# Substitutions in a minibinder against a KOW domain-containing protein

Target, KOW domain-containing protein: MANNLVTKAVELIYQMEGTQLQEVIEAVQLKRQYLAKQAIKKFVVGDMVQFTSKRTGGKVNATVEKVNRKYVIVSTHIGGEKWRVPASMLVHLKEVA

Starting binder design, 81 residues: SLEFIDEMRDYFIYIIRKMRERGIPLDILDDESFKEYFDEVVDLDDNPEFDELFVLPEKEWREMQNAFLIVLPQYLKEEAQ

Backbone model:
Amino acid sequence: MANNLVTKAVELIYQMEGTQLQEVIEAVQLKRQYLAKQAIKKFVVGDMVQFTSKRTGGKVNATVEKVNRKYVIVSTHIGGEKWRVPASMLVHLKEVA
Amino acid sequence: SLEFIDEMRDYFIYIIRKMRERGIPLDILDDESFKEYFDEVVDLDDNPEFDELFVLPEKEWREMQNAFLIVLPQYLKEEAQ
Repeated sequence: MANNLVTKAVELIYQMEGTQLQEVIEAVQLKRQYLAKQAIKKFVVGDMVQFTSKRTGGKVNATVEKVNRKYVIVSTHIGGEKWRVPASMLVHLKEVA
Repeated sequence: SLEFIDEMRDYFIYIIRKMRERGIPLDILDDESFKEYFDEVVDLDDNPEFDELFVLPEKEWREMQNAFLIVLPQYLKEEAQ
């Protein structure tokens, strides 16, 4: 059986004292920053993308207008409204072949 | 909703504290410089609790920043006491 990495990490965290726990928190923050930086690289201005609006619960199609470090500014296809969306919540729309 | 506005206010206060930790001089920035530094700190901050709260129209993001800038001087005065 493959071991569950999350279970192992939690077991180690529960053995830690405050100083060690703070170092883990900082490492997690650095890793998340790295992953966000990698995720943002997937997008360039002009890309067709999709995200889910928490206000409507619906899927929203949009075009990338600006790529920041963590967030992408998109313009919705319906309405032309500009939205700020984390790269981790964007997916590319696939072209129909 | 009032609950969303309260959560965004809490987040803005959190970011203000992060800006101070980075040495950004909040008491002398003009509004546009404040927004630029604010957005930069938001981009660098990694708090997953807030990731989904920030799927919102860019106009609303700017309106919230503008509203917060109105109260910022009073907030800074109270915190110095």

Every structure and every effect on binding described here comes from a prediction model, and none has been measured in a laboratory.

1. The starting design is the first incumbent, and the model finds no dependable way to place it on the target, so the contacts of Pro57, in a binder loop, cannot be stated. What does p.Pro57Ser do? The substitution is predicted to be helpful, and the serine design becomes the incumbent. The model now gives a usable pose, in which the binder's Ser57 packs against Glu81 and Trp83 on the target's strands. A small polar side chain plausibly suits a spot shared by a charged residue and an aromatic one.

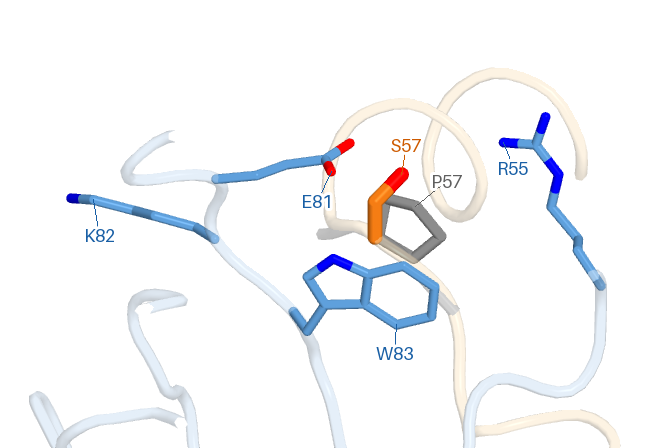
Close-up of p.Pro57Ser, with the old side chain gray, the new one orange and the target's Arg55, Glu81, Lys82 and Trp83 blue. In every panel, a dashed line is a polar contact in that particular model; the text goes by what most predictions agree on, which may be fewer bonds.

2. In the incumbent, the binder's loop residue Leu56 pairs backbone to backbone with the target's Arg84, and Glu60, in helix 3, forms a salt bridge with the target's Arg55. What happens with p.Leu56Met/p.Glu60Asp? Predicted binding is weaker, and the incumbent stays. Met56 keeps the backbone pairing, but Asp60 hardly reaches Arg55. Elsewhere, the binder's Val42 loses its packing on the target's Tyr71 and Asn47 its backbone hydrogen bond to Lys70, while Asp46 gains packing on Gln29 and Glu52 a salt bridge with Lys54. Aspartate's shorter side chain may explain the lost bridge, though the two substitutions are not separated.

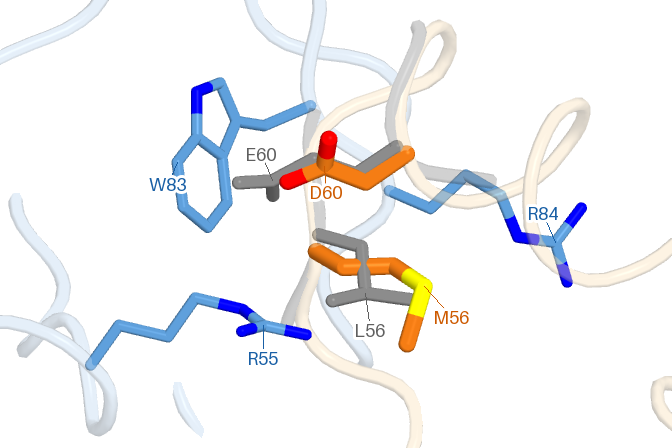
Close-up of p.Leu56Met/p.Glu60Asp with the target's Arg55, Trp83 and Arg84.

3. The binder's Asp39, in helix 2, makes a salt bridge with the target's Arg84, and its loop residue Phe54 packs on the target's Tyr71. How does p.Asp39Ile/p.Phe54Tyr fare? It is much less likely to bind, by the model, and the incumbent is kept. No trustworthy pose remains from which to read new contacts. Isoleucine carries no charge to pair with Arg84, which may contribute, but the share of each substitution is unknown.

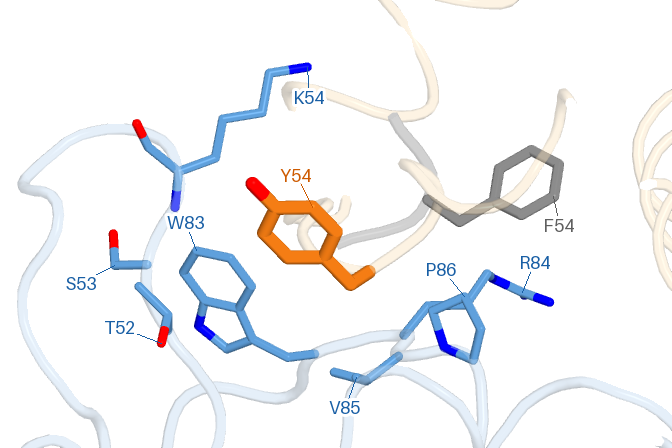
Close-up of p.Phe54Tyr, the variant laid onto the earlier design's pose, with the target's Thr52, Ser53, Lys54, Trp83, Arg84, Val85 and Pro86.

4. The side chain of the binder's Asp43, in helix 2, hydrogen-bonds to the backbone of the target's Arg69, Lys70 and Tyr71 and also packs on Arg69. What if its charge is reversed, by p.Asp43Lys? The substitution is predicted to be harmful, so the incumbent does not change. The model no longer commits to a placement. A likely reason is repulsion: lysine brings a positive charge to a stretch of target that already holds Arg69 and Lys70.

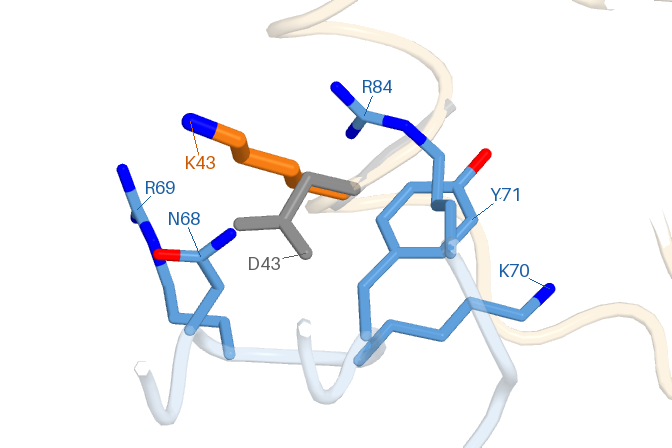
Close-up of p.Asp43Lys, the variant laid onto the earlier design's pose, with the target's Asn68, Arg69, Lys70, Tyr71 and Arg84.

5. Asp39 still holds its salt bridge with the target's Arg84, while the binder's Asp46, in a loop, hydrogen-bonds to and packs on Gln33 in a target helix. Does the design tolerate p.Asp39Gln/p.Asp46Gly? Predicted binding is much weaker, and the incumbent stands. The pose is lost, and with it any view of new contacts. Glutamine is polar but uncharged, and glycine has no side chain to offer Gln33; either loss could matter, and the pair does not show which does.

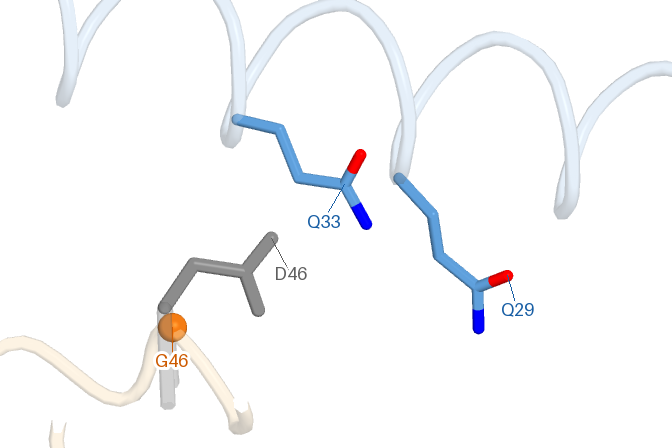
Close-up of p.Asp46Gly, the variant laid onto the earlier design's pose, with the target's Gln29 and Gln33.

6. The binder's Glu52, in a loop, packs on Met89 in a target helix. What follows from p.Glu52Ser? By the model, the variant is less likely to bind, and the incumbent remains. No reliable arrangement is predicted for it. Serine is smaller and uncharged, but without a pose the contacts do not explain the result.

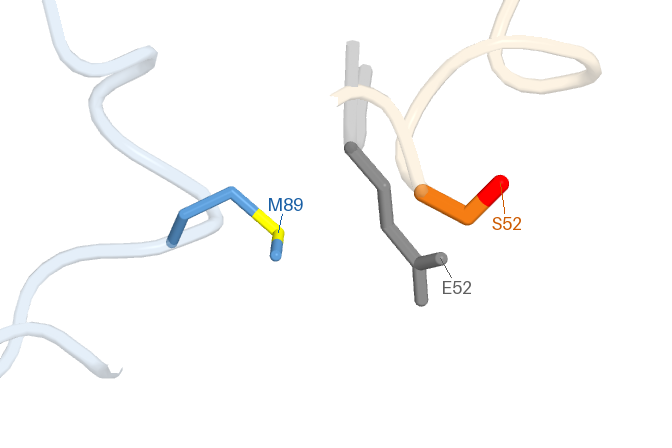
Close-up of p.Glu52Ser, the variant laid onto the earlier design's pose, with the target's Met89.

7. The binder's Val42, in helix 2, packs on Tyr71 in a target strand. Would a large aromatic residue serve there, as in p.Val42Trp? This substitution is predicted to be harmful, and the incumbent holds its place. The model loses confidence in where the binder sits. Tryptophan is far bulkier than valine and may simply not fit beside Tyr71.

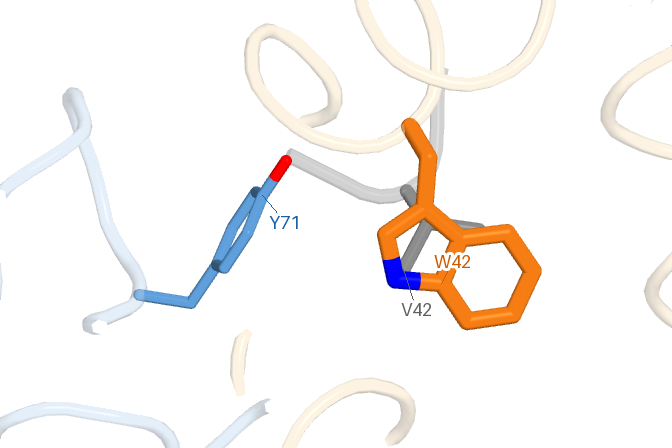
Close-up of p.Val42Trp with the target's Tyr71.

8. Asp43 makes its side-chain hydrogen bonds to the backbone of the target's Arg69, Lys70 and Tyr71, and the binder's Trp61, in helix 3, packs on the target's Tyr71 and Arg84. What does p.Asp43Ser/p.Trp61Asn do? Predicted binding is much weaker, and the incumbent is unchanged. Neither new residue can be given a dependable contact. Serine removes a negative charge near basic residues and asparagine removes a broad aromatic surface, so both may cost something, in proportions this step cannot reveal.

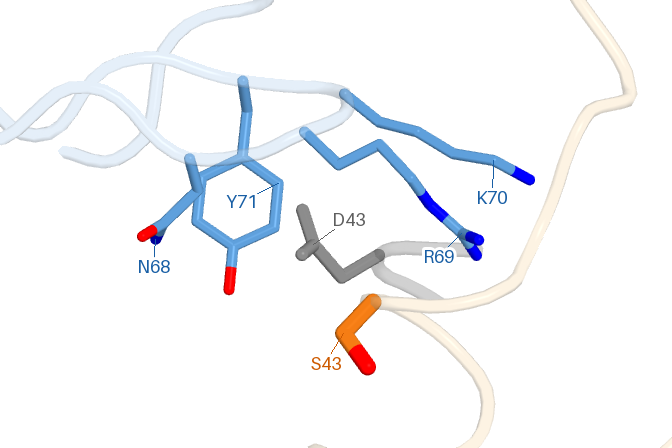
Close-up of p.Asp43Ser with the target's Asn68, Arg69, Lys70 and Tyr71.

9. Val42 packs on the target's Tyr71, and Asp46 hydrogen-bonds to and packs on the target's Gln33. How does the design respond when both side chains shrink, through p.Val42Ala/p.Asp46Gly? The pair is predicted to be harmful, and the incumbent carries on. Once more no confident placement emerges. Less side chain is available on both sides of this region, which may weaken the hold, but neither substitution can be blamed alone.

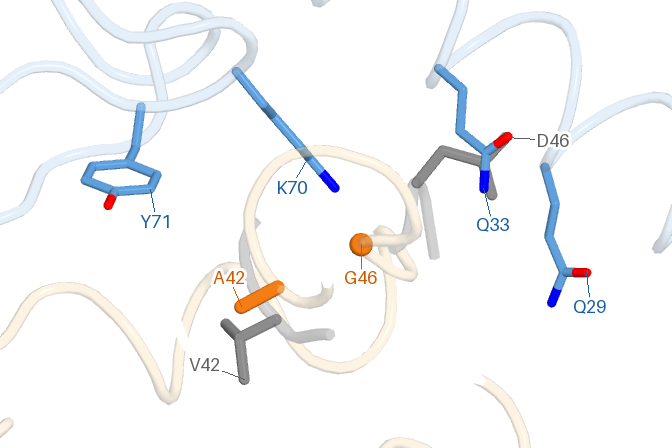
Close-up of p.Val42Ala/p.Asp46Gly with the target's Gln29, Gln33, Lys70 and Tyr71.

10. Val42 and Phe54 of the binder both pack on the target's Tyr71. What if both become smaller and stay nonpolar, as in p.Val42Ala/p.Phe54Leu? Predicted binding is much stronger, and this design becomes the incumbent, carrying Ala42, Leu54 and Ser57. Ala42 only grazes the target's Lys70 and Tyr71, while Leu54 packs on Tyr71 and Pro86. The binder's Glu7 gains a salt bridge with Lys54, Tyr11 a hydrogen bond to Tyr71, and Asp51 packing on Met89; Asp39 loses its salt bridge with Arg84. Leucine's nonpolar side chain suits Tyr71 and Pro86, but the gain belongs to the pair.

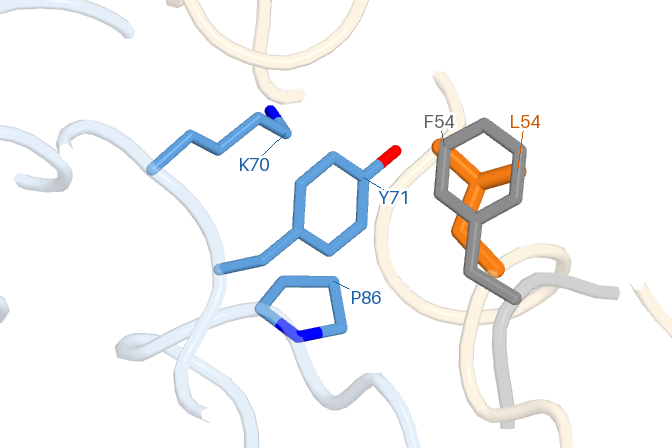
Close-up of p.Phe54Leu with the target's Lys70, Tyr71 and Pro86.

11. In this incumbent, Asp46 packs on the target's Gln33, and the binder's Gln65, in helix 3, has no steady contact with the target. What is the effect of p.Asp46Pro/p.Gln65Arg? The variant is much less likely to bind, by the model, and is set aside. Pro46 packs on the target's Lys70 instead, and Arg65 touches nothing steadily. Hydrogen bonds disappear from the binder's Tyr11 and Asp43 to Tyr71, and from the backbone of Asn47 to Lys70. Proline's rigidity may disturb the loop, but this pair alone does not settle that.

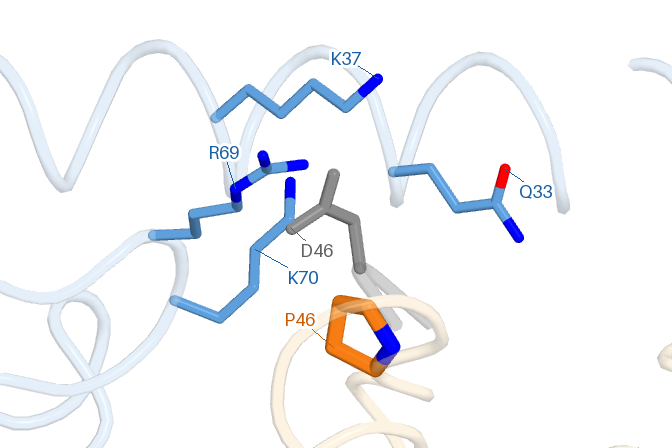
Close-up of p.Asp46Pro with the target's Gln33, Lys37, Arg69 and Lys70.

12. Now take p.Asp46Pro by itself, with Gln65 left in place and Asp46 again starting from its packing on the target's Gln33. Is the outcome different? It is not: the substitution is predicted to be strongly harmful, and the incumbent stays. Pro46 again packs on the target's Lys70. The binder's Glu7 loses its salt bridge with Lys54, and Tyr11 and Asp43 lose their hydrogen bonds to Tyr71. Proline at 46 is therefore enough to weaken this incumbent, perhaps because a rigid residue shifts its surroundings.

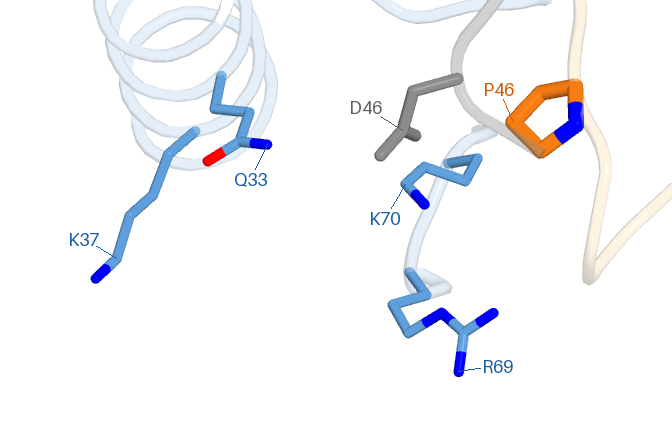
Close-up of p.Asp46Pro, made alone, with the target's Gln33, Lys37, Arg69 and Lys70.

13. Asp46 packs on the target's Gln33, and Glu60 packs on and forms a salt bridge with the target's Arg55. What becomes of the design under p.Asp46Lys/p.Glu60Val? Predicted binding is much weaker, and the incumbent is retained. The model offers no pose worth reading. Valine cannot form a salt bridge with Arg55, a plausible part of the cost, though the effect of Lys46 is not isolated.

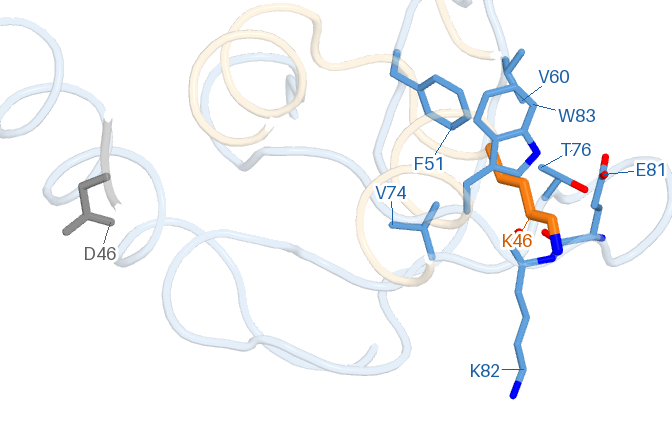
Close-up of p.Asp46Lys, the variant laid onto the earlier design's pose, with the target's Phe51, Val60, Val74, Thr76, Glu81, Lys82 and Trp83.

14. The binder's Phe50, in a loop, makes no steady contact with the target. Does adding a hydroxyl group, by p.Phe50Tyr, matter? The substitution is predicted to be harmless, with binding about the same, and the incumbent is kept. Tyr50 also lacks a steady contact, and the salt bridge between the binder's Glu7 and the target's Lys54 is lost. A residue away from the interface can plausibly change with little consequence.

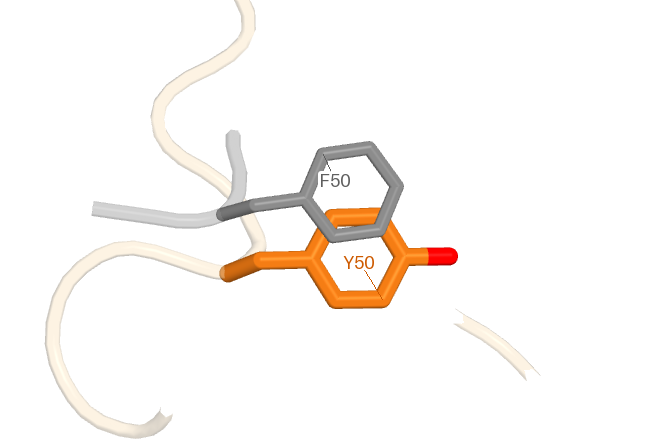
Close-up of p.Phe50Tyr, where no target residue is close enough to be drawn.

15. Asp46 packs on the target's Gln33, and Glu52 packs on the target's Met89. What does p.Asp46Pro/p.Glu52Ser do when the two are made together? Binding is predicted to be stronger, and the double variant becomes the incumbent. Pro46 now packs on the target's Arg32 and Gln33, and Ser52 still packs on Met89. Asp39 regains its salt bridge with Arg84, and Trp61 packs on Tyr71; Tyr11 loses its hydrogen bond to Tyr71, and Leu54 its packing there. Since Pro46 alone weakens the previous incumbent, its effect appears to depend on residue 52. The contacts do not show why.

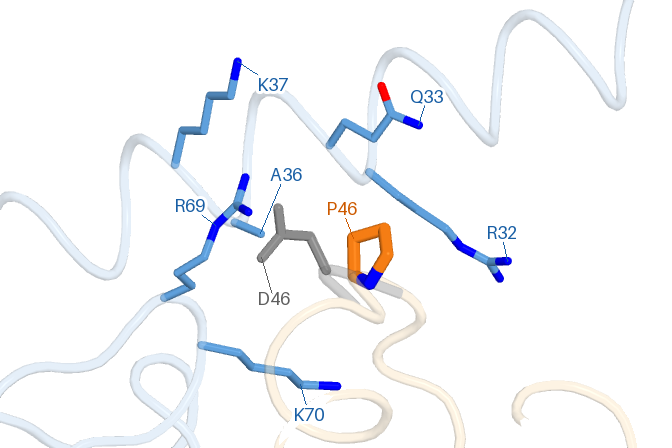
Close-up of p.Asp46Pro with the target's Arg32, Gln33, Ala36, Lys37, Arg69 and Lys70.

16. Ser57 packs on the target's Glu81 and Trp83. Could a larger nonpolar residue do the same work, through p.Ser57Leu? The model makes this variant much less likely to bind, and the incumbent stays. It no longer yields a reliable pose. Leucine is bulkier than serine and cannot hydrogen-bond through its side chain, so it is probably a poor neighbor for the charged Glu81.

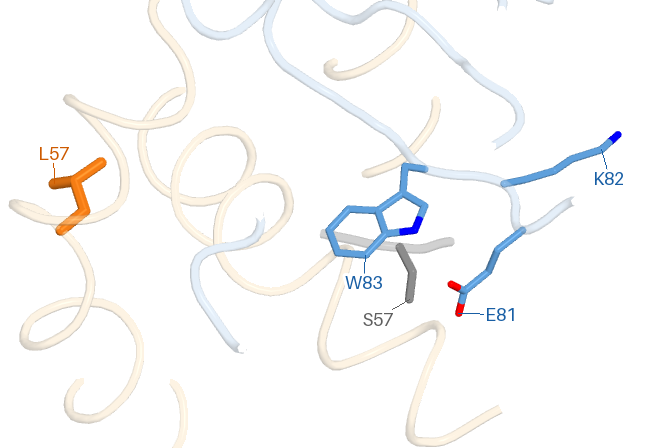
Close-up of p.Ser57Leu, the variant laid onto the earlier design's pose, with the target's Glu81, Lys82 and Trp83.

17. Ala42 barely meets the target's Lys70 and Tyr71, whereas the binder's loop residue Asp51 forms a salt bridge with Lys70, hydrogen-bonds to Ser88 and packs on Pro86 and Met89. What results from p.Ala42Gln/p.Asp51Gln? The pair is predicted to be strongly harmful, and the incumbent is not replaced. No settled placement survives. Neutral Gln51 cannot maintain a salt bridge with Lys70, which may account for part of the loss; the part played by Gln42 is unresolved.

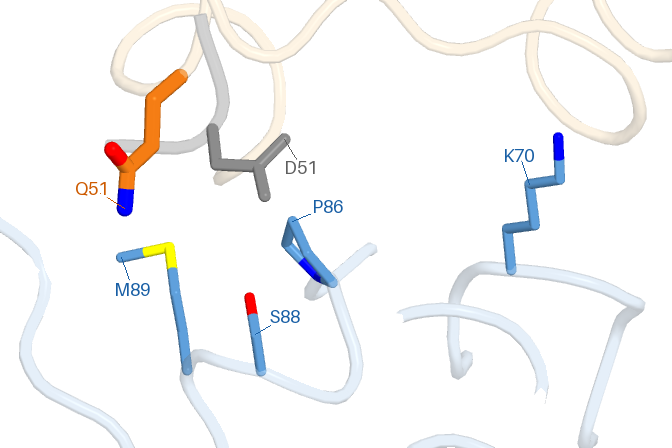
Close-up of p.Asp51Gln with the target's Lys70, Pro86, Ser88 and Met89.

The best design overall is the incumbent from step 15, which carries Ala42, Pro46, Ser52, Leu54 and Ser57. Its predicted binding is much stronger than that of the starting design, and its modelled pose is confident.

Final binder design: SLEFIDEMRDYFIYIIRKMRERGIPLDILDDESFKEYFDEVADLDPNPEFDSLLVLSEKEWREMQNAFLIVLPQYLKEEAQ

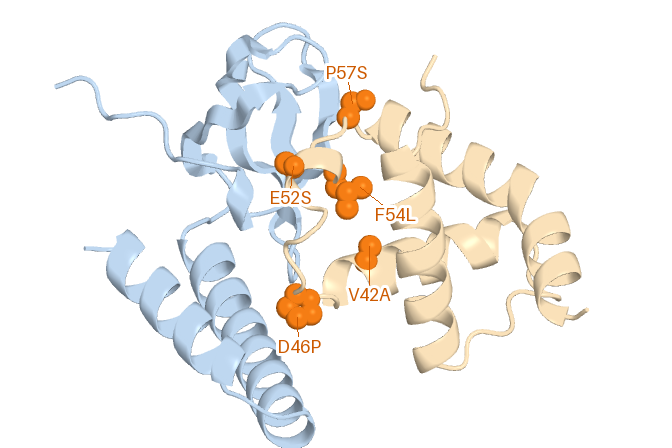
The whole final complex, with the target pale blue, the binder pale orange and the side chains that differ from the start shown as orange spheres.

What does this target want from a binder? The predictions favor acidic side chains facing its basic residues. Asp43 serves the backbone of the target's Arg69, Lys70 and Tyr71, and lysine there is harmful even alone. Asp51 pairs with Lys70, Glu60 with Arg55, and Asp39 and Glu58 with Arg84. The evidence for 39, 51 and 60 comes from paired substitutions, and step 10 improves even without the Asp39 bridge, so that contact seems useful rather than essential. Glu58 is never varied.

Nonpolar surface matters too. Trp61 covers the target's Tyr71 and Arg84, and Val55 packs among Phe51, Trp83, Val85 and Met89, though Val55 is untested and Trp61 is changed only alongside Asp43. Leucine at 54 and alanine at 42 are favored as a pair, while tryptophan at 42 is too much. Position 57 favors small, polar serine over both proline and leucine.

Context decides the rest. Proline at 46 is favored with Ser52 and disfavored with Glu52, and Ser52 alone weakens an earlier incumbent, so these two positions are best chosen together. The predictions advise against placing positive charge beside Arg69 and Lys70, removing acids that pair with the target's basic residues, or putting bulk at 42 or 57.